The target was a polyketide cyclase from Bdellovibrionales, or possibly one domain of it, with this sequence: MASIEKKENFKCTPSQLFSILSDYESYPDFLGDVKGISILKSTKTYKIVEYTVSIIKDITYQLRVKENKNKNISWTLEKGLMFKSLNGSWTLKDSKTKKGTTDVVYEVDMKLRLFAPKIIEKTLVEINLKTMMKSFKQRVKKLYG

Its site combined a helical stretch with neighbouring strands and loops, forming a largely hydrophobic surface that included several charged side chains. The starting design was a 63-residue minibinder: DIEELKEKLRELEEFLEKVEEEIKKNPTGKVSPEVREAWEFLRQFLKRSIDELKEEIREAEKQ

The two are predicted to dock like this:
């Protein structure tokens, strides 16, 4: 099981950042591996979000997503046999030192269904997290910079 | 640390070879479509990660 935490500062308010993070259907516009997003179910307490990712072939999986407006987005795996588990969260807070910006704690915990050594799983998560953070920061700069 | 990044790269490349061998051993129709999809996901996840790590190493070597 690979568990990673990353702290970041985003140059926008929590409300602005939350609108970007929760706009799942726009993800294909700026997240390179995401080919498509489908909102399969939306209730008062959760959404089922289907990701289509593609580097070579299209592969889909579904996350159960819970939103606490402007404060938190969290998810668990709903469907996807490539994972035994896939959990994570964004926690957003106003920065105490950089006014008008958001301090974020991102957490993710991934376990592959197929056997992979822990070092491989951790490395895969770390690399993917770096790329994802760069993409979200670029999106924030485009919309609010 | 560049040497740590290169070590991770070697480990990912070795693991990718093993995944590709497993895919070759189990041609279409021998395993369930869901198991095949899990292998294909792992293969492409590894390939993408290797490419990203190579770029990170290249950037670090410019420093």
């Amino acid at each position: 099981m690979a568990s990673i935490e990353k702290k970041e500062n985003f140059k926008c308010t929590p409300s602005q950042l939350f609108s970007i993070l929760s706009d799942y259907e726009s993800y294909p516009d700026f997240l390179g591996d995401v080919k498509g997003i489908s909102i399969l179910k939306s209730t008062k307490t959760y959404k089922i979000v289907e990701y289509t990712v593609s580097i070579i072939k299209d592969i889909t999986y579904q996350l159960r997503v819970k939103e606490n407006k402007n404060k938190n987005i969290s998810w668990t795996l709903e469907k996807g046999l490539m994972f035994k588990s896939l959990n994570g969260s964004w926690t957003l807070k106003d920065s105490k030192t950089k006014k008008g910006t958001t301090d974020v704690v991102y957490e993710v915990d991934m376990k592959l269904r197929l056997f992979a050594p822990k070092i491989i799983e951790k490395t895969l998560v770390e690399i993917n997290l770096k790329t994802m953070m760069k993409s979200f920061k670029q999106r924030v700069k485009k919309l609010y910079g | 640390d560049i040497e740590e990044l290169k070590e991770k790269l070697r480990e990912l490349e070795e693991f990718l070879e093993k995944v590709e061998e497993e895919i070759k051993k189990n041609p279409t129709g021998k395993v369930s479509p869901e198991v095949r999809e899990a292998w294909e996901f792992l293969r492409q996840f590894l390939k993408r990660s290797i490419d990203e790590l190579k770029e990170e190493i290249r950037e670090a070597e410019k420093q």

All structures and binding effects described here were predicted by computation, and none was measured in a laboratory.

At the start, the binder's first helix lay against the target between Ala116 and Glu126. Its second helix reached the target loops carrying Asp33, Ile56, Met82 and Leu114, and the target helix from Leu124 to Thr131. Each round made two substitutions in the parent, meaning the best design up to that point.

Round 1 set K47W/L53F against the starting design, and its predicted binding was inferior. In the binder's second helix, Lys47 had rested on target Ile56, which the tryptophan only grazed. Phe53 kept the leucine's contact with target Ile127 and added Thr123. Elsewhere, binder Gln44 lost its hydrogen bond to the backbone of target Ile55, and binder Ser49 left target Ile127. The bulky rings may have unsettled their neighbours, and neither was kept.

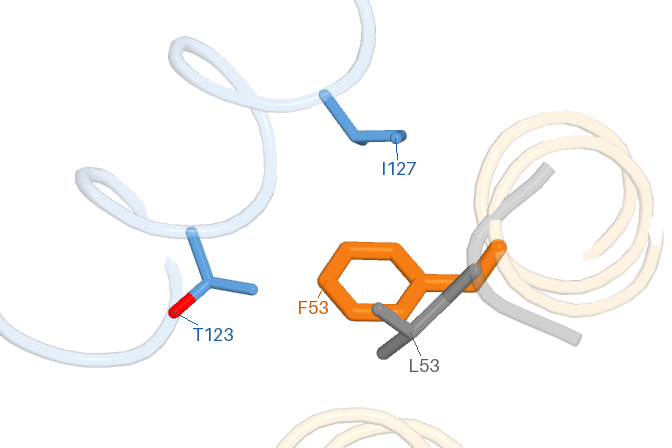
L53F beside target Thr123 and Ile127, with the old side chain gray, the new one orange and target residues blue. Each close-up shows one of several predicted models, with close polar atoms joined by dashes; the discussion ignores those that don't recur across predictions.

In round 2 it was the turn of L12R/F45Y, and modelled binding worsened greatly. Leu12, in the binder's first helix, had covered target Ile120 and Thr123, while Phe45, in the second, met target Met110, Leu124 and Asn128. The variant could not be placed reliably on the target, so its contacts were unknown. Burying a charge or a hydroxyl on this mostly nonpolar surface could have been costly. The parent stayed.

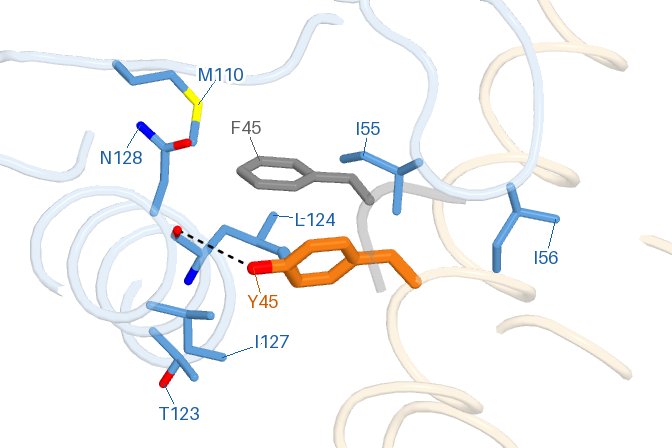
F45Y with target residues including Met110, Leu124 and Asn128.

Following E11P/E34K in round 3, the binder was predicted to bind more strongly, and this variant became the parent. Binder position 11 only brushed target Ile120 before and after, and Lys34 lay on target Leu81 as the glutamate had. The one new contact joined binder Leu12 to target Leu124. Proline can bend a helix and might have shifted the adjacent leucine, but the contacts did not show which substitution helped.

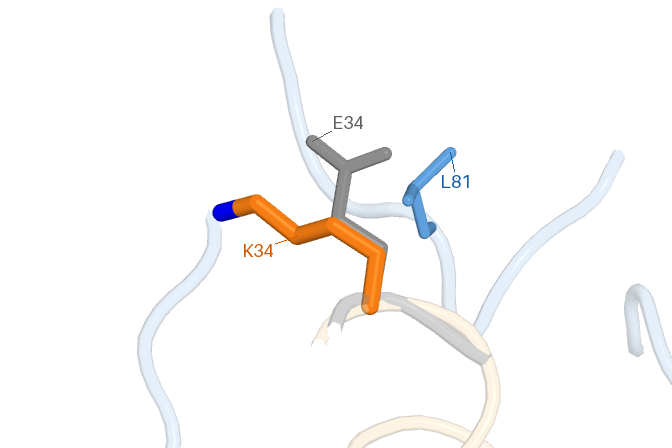
E34K next to target Leu81.

Round 4 considered K8T/K47N, which sharply lowered the computed affinity relative to the parent. Binder Lys8 had formed a salt bridge from the first helix to target Glu126, whereas the short, neutral threonine scarcely reached target Thr123. Asn47 gave up what had become a faint contact with target Ile56. Binder Leu12 also slipped off target Leu124. Losing the charge pair and this packing plausibly outweighed a new hydrogen bond from binder Ser49 to target Asn128, and the variant was dropped.

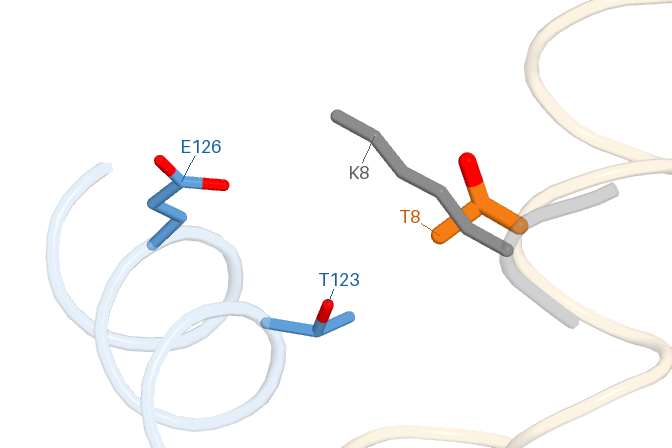
K8T with target Thr123 and Glu126.

For K47M/E52I, in round 5, binding was expected to improve, and both substitutions were carried forward. Met47 settled against target Ile56, which the lysine had only skimmed. Ile52 took over the glutamate's contact with target Ile127, and binder Ser49 gained a hydrogen bond to target Asn128. Each substitution put a nonpolar side chain in place of a charged one beside a target isoleucine, which probably made those surfaces easier to bury.

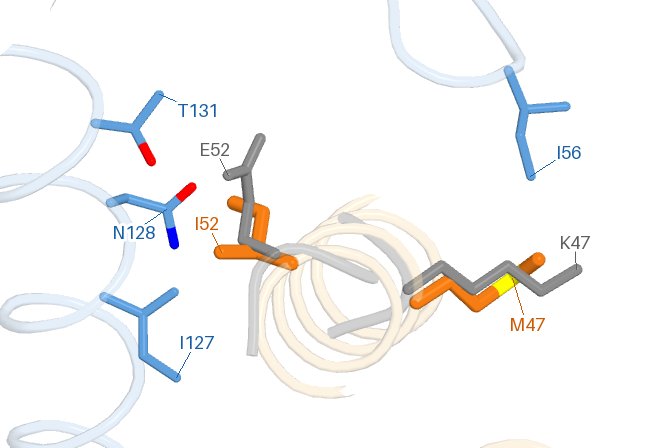
E52I and K47M with target Ile56, Ile127, Asn128 and Thr131.

Compared with the parent in round 6, R43Y/S49V was about equal in predicted binding. Tyr43 leaned on target Ile56 more than the arginine had, but binder Met47 lost its place there. Val49 stayed on target Ile127 and added Leu124, while forfeiting the serine's hydrogen bond to target Asn128. A salt bridge also appeared between binder Glu40 and target Lys57. Gains and losses seemed to cancel, and the parent was retained.

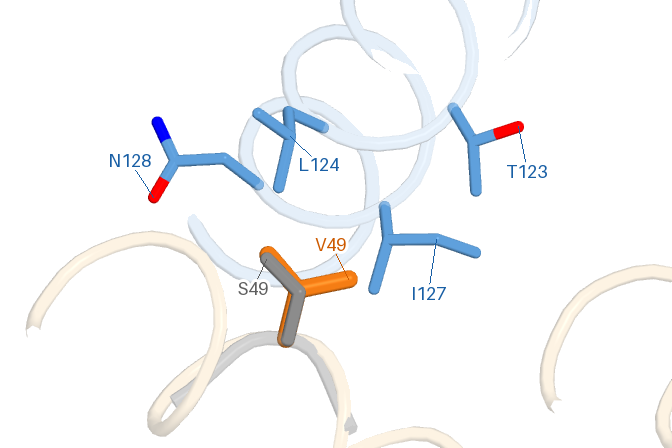
S49V among target Thr123, Leu124, Ile127 and Asn128.

Round 7 concerned A38M/F41Q, and modelled binding improved, giving a new parent. Binder Ala38 had touched target Leu114, while the longer methionine reached Leu81 and Arg113. Gln41 preserved the phenylalanine's contacts with target Ile59 and Met82 and exchanged Phe83 for Leu81. Nearby, binder Leu42 gained target Leu112, binder Gln44 moved its packing from target Lys57 to Ile59, and binder Phe45 moved from target Met110 to Met82. The second helix may have seated better against these loops and strands, although neither substitution could be credited alone.

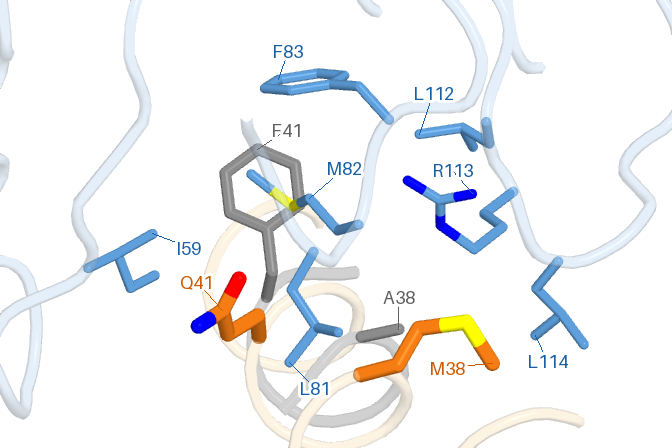
F41Q and A38M with target residues including Ile59, Leu81, Met82 and Arg113.

After P11A/F45T in round 8, the binder was predicted to bind about as strongly as before, so the parent stood. Ala11 remained at the margin, near target Ile119 and Ile120. Thr45 held on to target Met82 but fell short of Leu124, which the phenylalanine had reached. Binder Leu12 also left that leucine, and binder Ser49 lost its hydrogen bond. New packing by binder Phe15, Met38 and Leu42, on target Pro117, Leu114 and Met82 respectively, may have compensated.

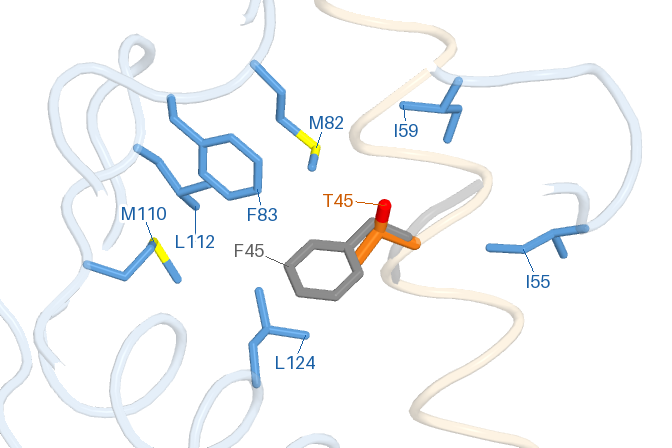
F45T with target residues including Met82, Met110 and Leu124.

Round 9 examined E37F/F45L, and the computed affinity fell below the parent's. Binder Glu37, in the second helix, had both touched target Leu81 and formed a salt bridge with target Lys57. Phenylalanine could supply only the packing. Leu45 kept both target partners, Met82 and Leu124, although binder Leu12, Gln41 and Leu42 each lost a contact. The missing salt bridge was a reasonable suspect, and the pair was discarded.

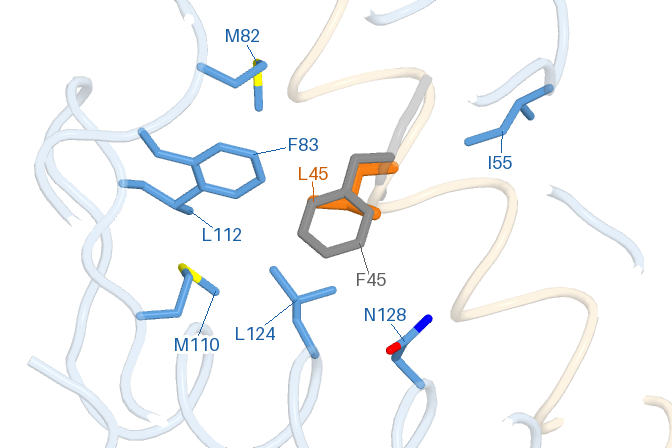
F45L with target residues including Met82, Leu112 and Leu124.

For L12I/L46I, in round 10, binding was expected to remain essentially unchanged. Ile12 met the same target residues as the leucine, namely Ile120, Thr123 and Leu124, while Ile46 drew back from target Leu124. Binder Leu42 and Phe45 each picked up a target methionine, and binder Met47 left target Ile56. Swapping isomers preserved size and hydrophobicity, which probably explained the tolerance. Neither was adopted.

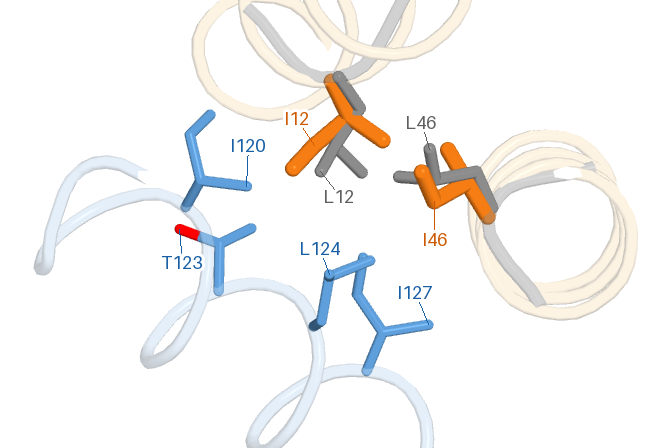
L12I and L46I with target Ile120, Thr123, Leu124 and Ile127.

Round 11 weighed I52T/E56K against the parent and found its predicted binding inferior. Thr52 still met target Ile127, but offered less nonpolar surface than isoleucine. Binder Glu56, late in the second helix, had formed a salt bridge with target Lys130, and its replacement hardly touched the target. The hydrogen bond from binder Ser49 to target Asn128 disappeared too. Turning an attractive charge pair into two lysines likely contributed, and the parent was kept.

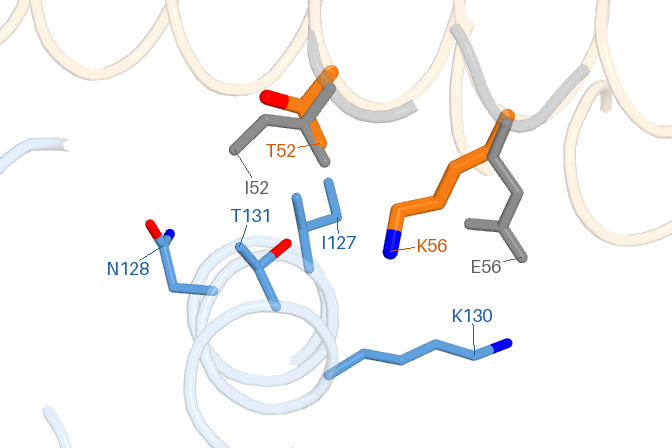
I52T and E56K with target Ile127, Asn128, Lys130 and Thr131.

Next came W39F/R43K in round 12, where modelled binding held about level and the parent remained. Phe39 lay on target Leu114 as the tryptophan had, suggesting that a smaller ring sufficed. Binder Arg43 had only grazed target Ile56, so little seemed to be lost when the lysine found no lasting partner. Binder Met38 shifted from target Arg113 to Leu114.

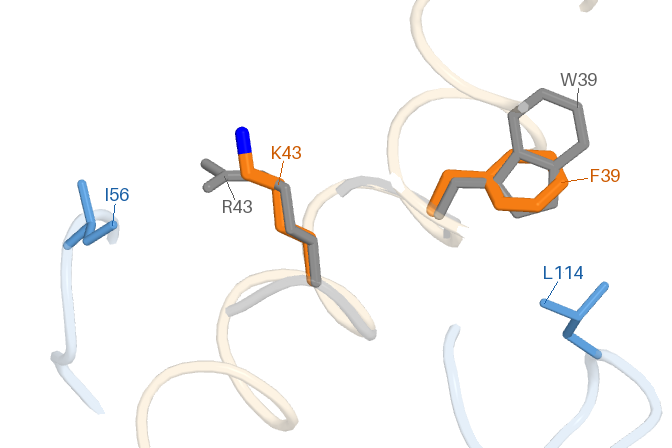
W39F and R43K with target Ile56 and Leu114.

Following Q41V/R48I in round 13, the binder was predicted to bind far more weakly. Val41 retained target Ile59 and Met82 but lost the glutamine's reach to Leu81. Binder Arg48 had lain against target Ile55 and Asp33, forming a salt bridge with the latter, and isoleucine kept only the Ile55 contact. Binder Leu42 also lost target Leu112. The broken charge pair probably mattered, and two beta-branched residues may also have destabilised the second helix. Both were rejected.

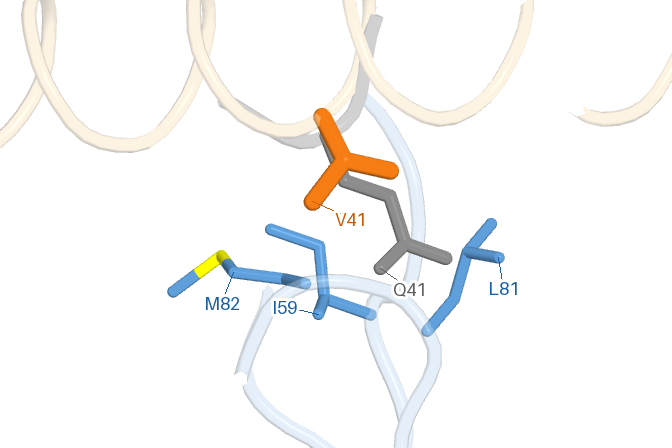
Q41V with target Ile59, Leu81 and Met82.

Round 14 took up L12I/Q44V, which left the computed affinity far below the parent's and was not kept. Binder Gln44 had hydrogen bonded to the backbone of target Ile56 and Lys57. Valine nestled against target Ile55, Lys57 and Ile59, but had no side-chain amide to make those bonds. Ile12 lost target Ile120 this time. Since L12I had been tolerated in round 10, albeit with another partner, the lost hydrogen bonds were the likelier cause.

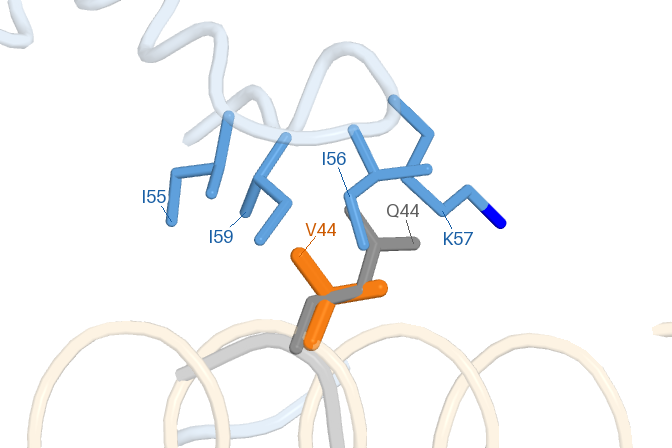
Q44V with target Ile55, Ile56, Lys57 and Ile59.

For F15I/I52M, in round 15, binding was expected to deteriorate. Phe15, in the binder's first helix, had covered target Ala116 and Ile120, whereas the smaller isoleucine made only glancing contacts in that region. Met52 kept target Ile127 and added Asn128, and binder Leu42 and Phe45 gained target Met82 and Met110. These additions apparently did not make up for the missing ring, and the parent stayed.

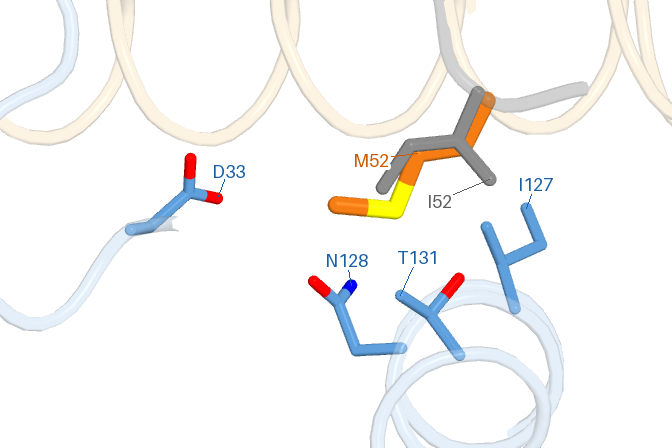
I52M with target Asp33, Ile127, Asn128 and Thr131.

Round 16 set Q41L/R48E against the parent, and its predicted binding was poorer. Leu41 kept all the glutamine's target partners, Ile59, Leu81 and Met82. Glu48 still touched target Ile55 but lost the salt bridge to Asp33, whose charge it now shared. Binder Gln44 also lost its packing and backbone hydrogen bond with target Ile56. As in round 13, the result pointed to a role for binder Arg48, though position 41 changed both times. The variant was set aside.

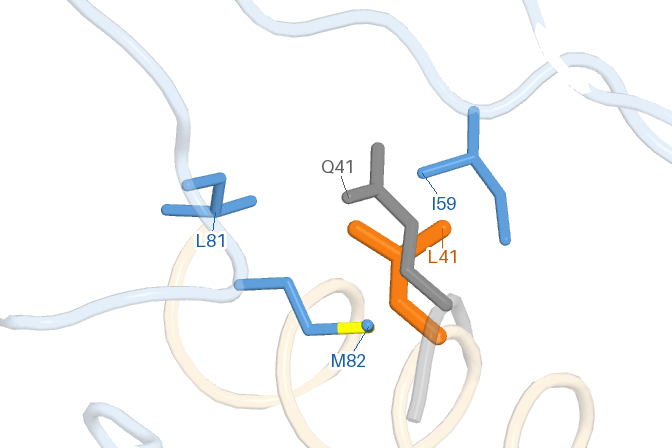
Q41L with target Ile59, Leu81 and Met82.

The best design overall came from round 7 and carried E11P/E34K/A38M/F41Q/K47M/E52I. It was predicted to bind far better than the start, with a confidently modelled interface. Its sequence was: DIEELKEKLRPLEEFLEKVEEEIKKNPTGKVSPKVREMWEQLRQFLMRSIDILKEEIREAEKQ

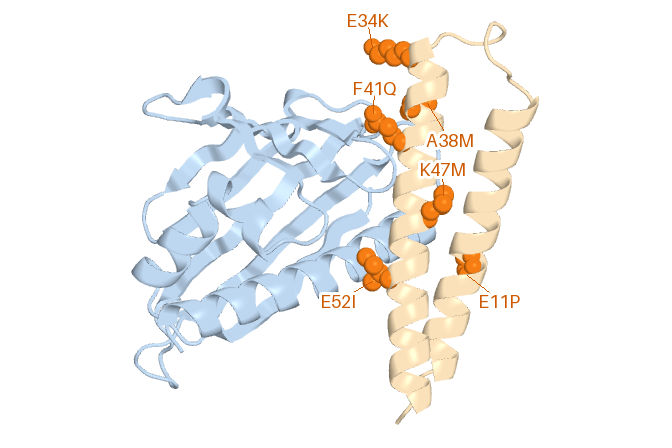
The whole final complex, with the target pale blue, the binder pale orange and side chains that differ from the start as orange spheres.

Taken together, the predictions favoured a hydrophobic binder face supported by specific polar contacts, though paired substitutions left each position's role an inference. The polar contacts came from binder Gln44, bonded to the backbone of target Ile56 and Lys57, and from binder Lys8, Glu37, Arg48 and Glu56, paired respectively with target Glu126, Lys57, Asp33 and Lys130. Every variant that replaced one of these five had weaker predicted binding.

For packing, the predictions favoured a nonpolar side chain at binder position 12 and a ring at 15, both near target Ile120. They also favoured binder Met38 together with Gln41 at target Leu81, and nonpolar residues at binder positions 47 and 52 against target Ile56 and Ile127. Binder positions 11, 39, 43, 46 and 49 allowed some variation, and position 45 accepted threonine in one pairing. The changes to avoid were removing or reversing the paired charges, trading the amide at 44 for packing alone, combining bulky rings at 47 and 53, and combining arginine at 12 with tyrosine at 45.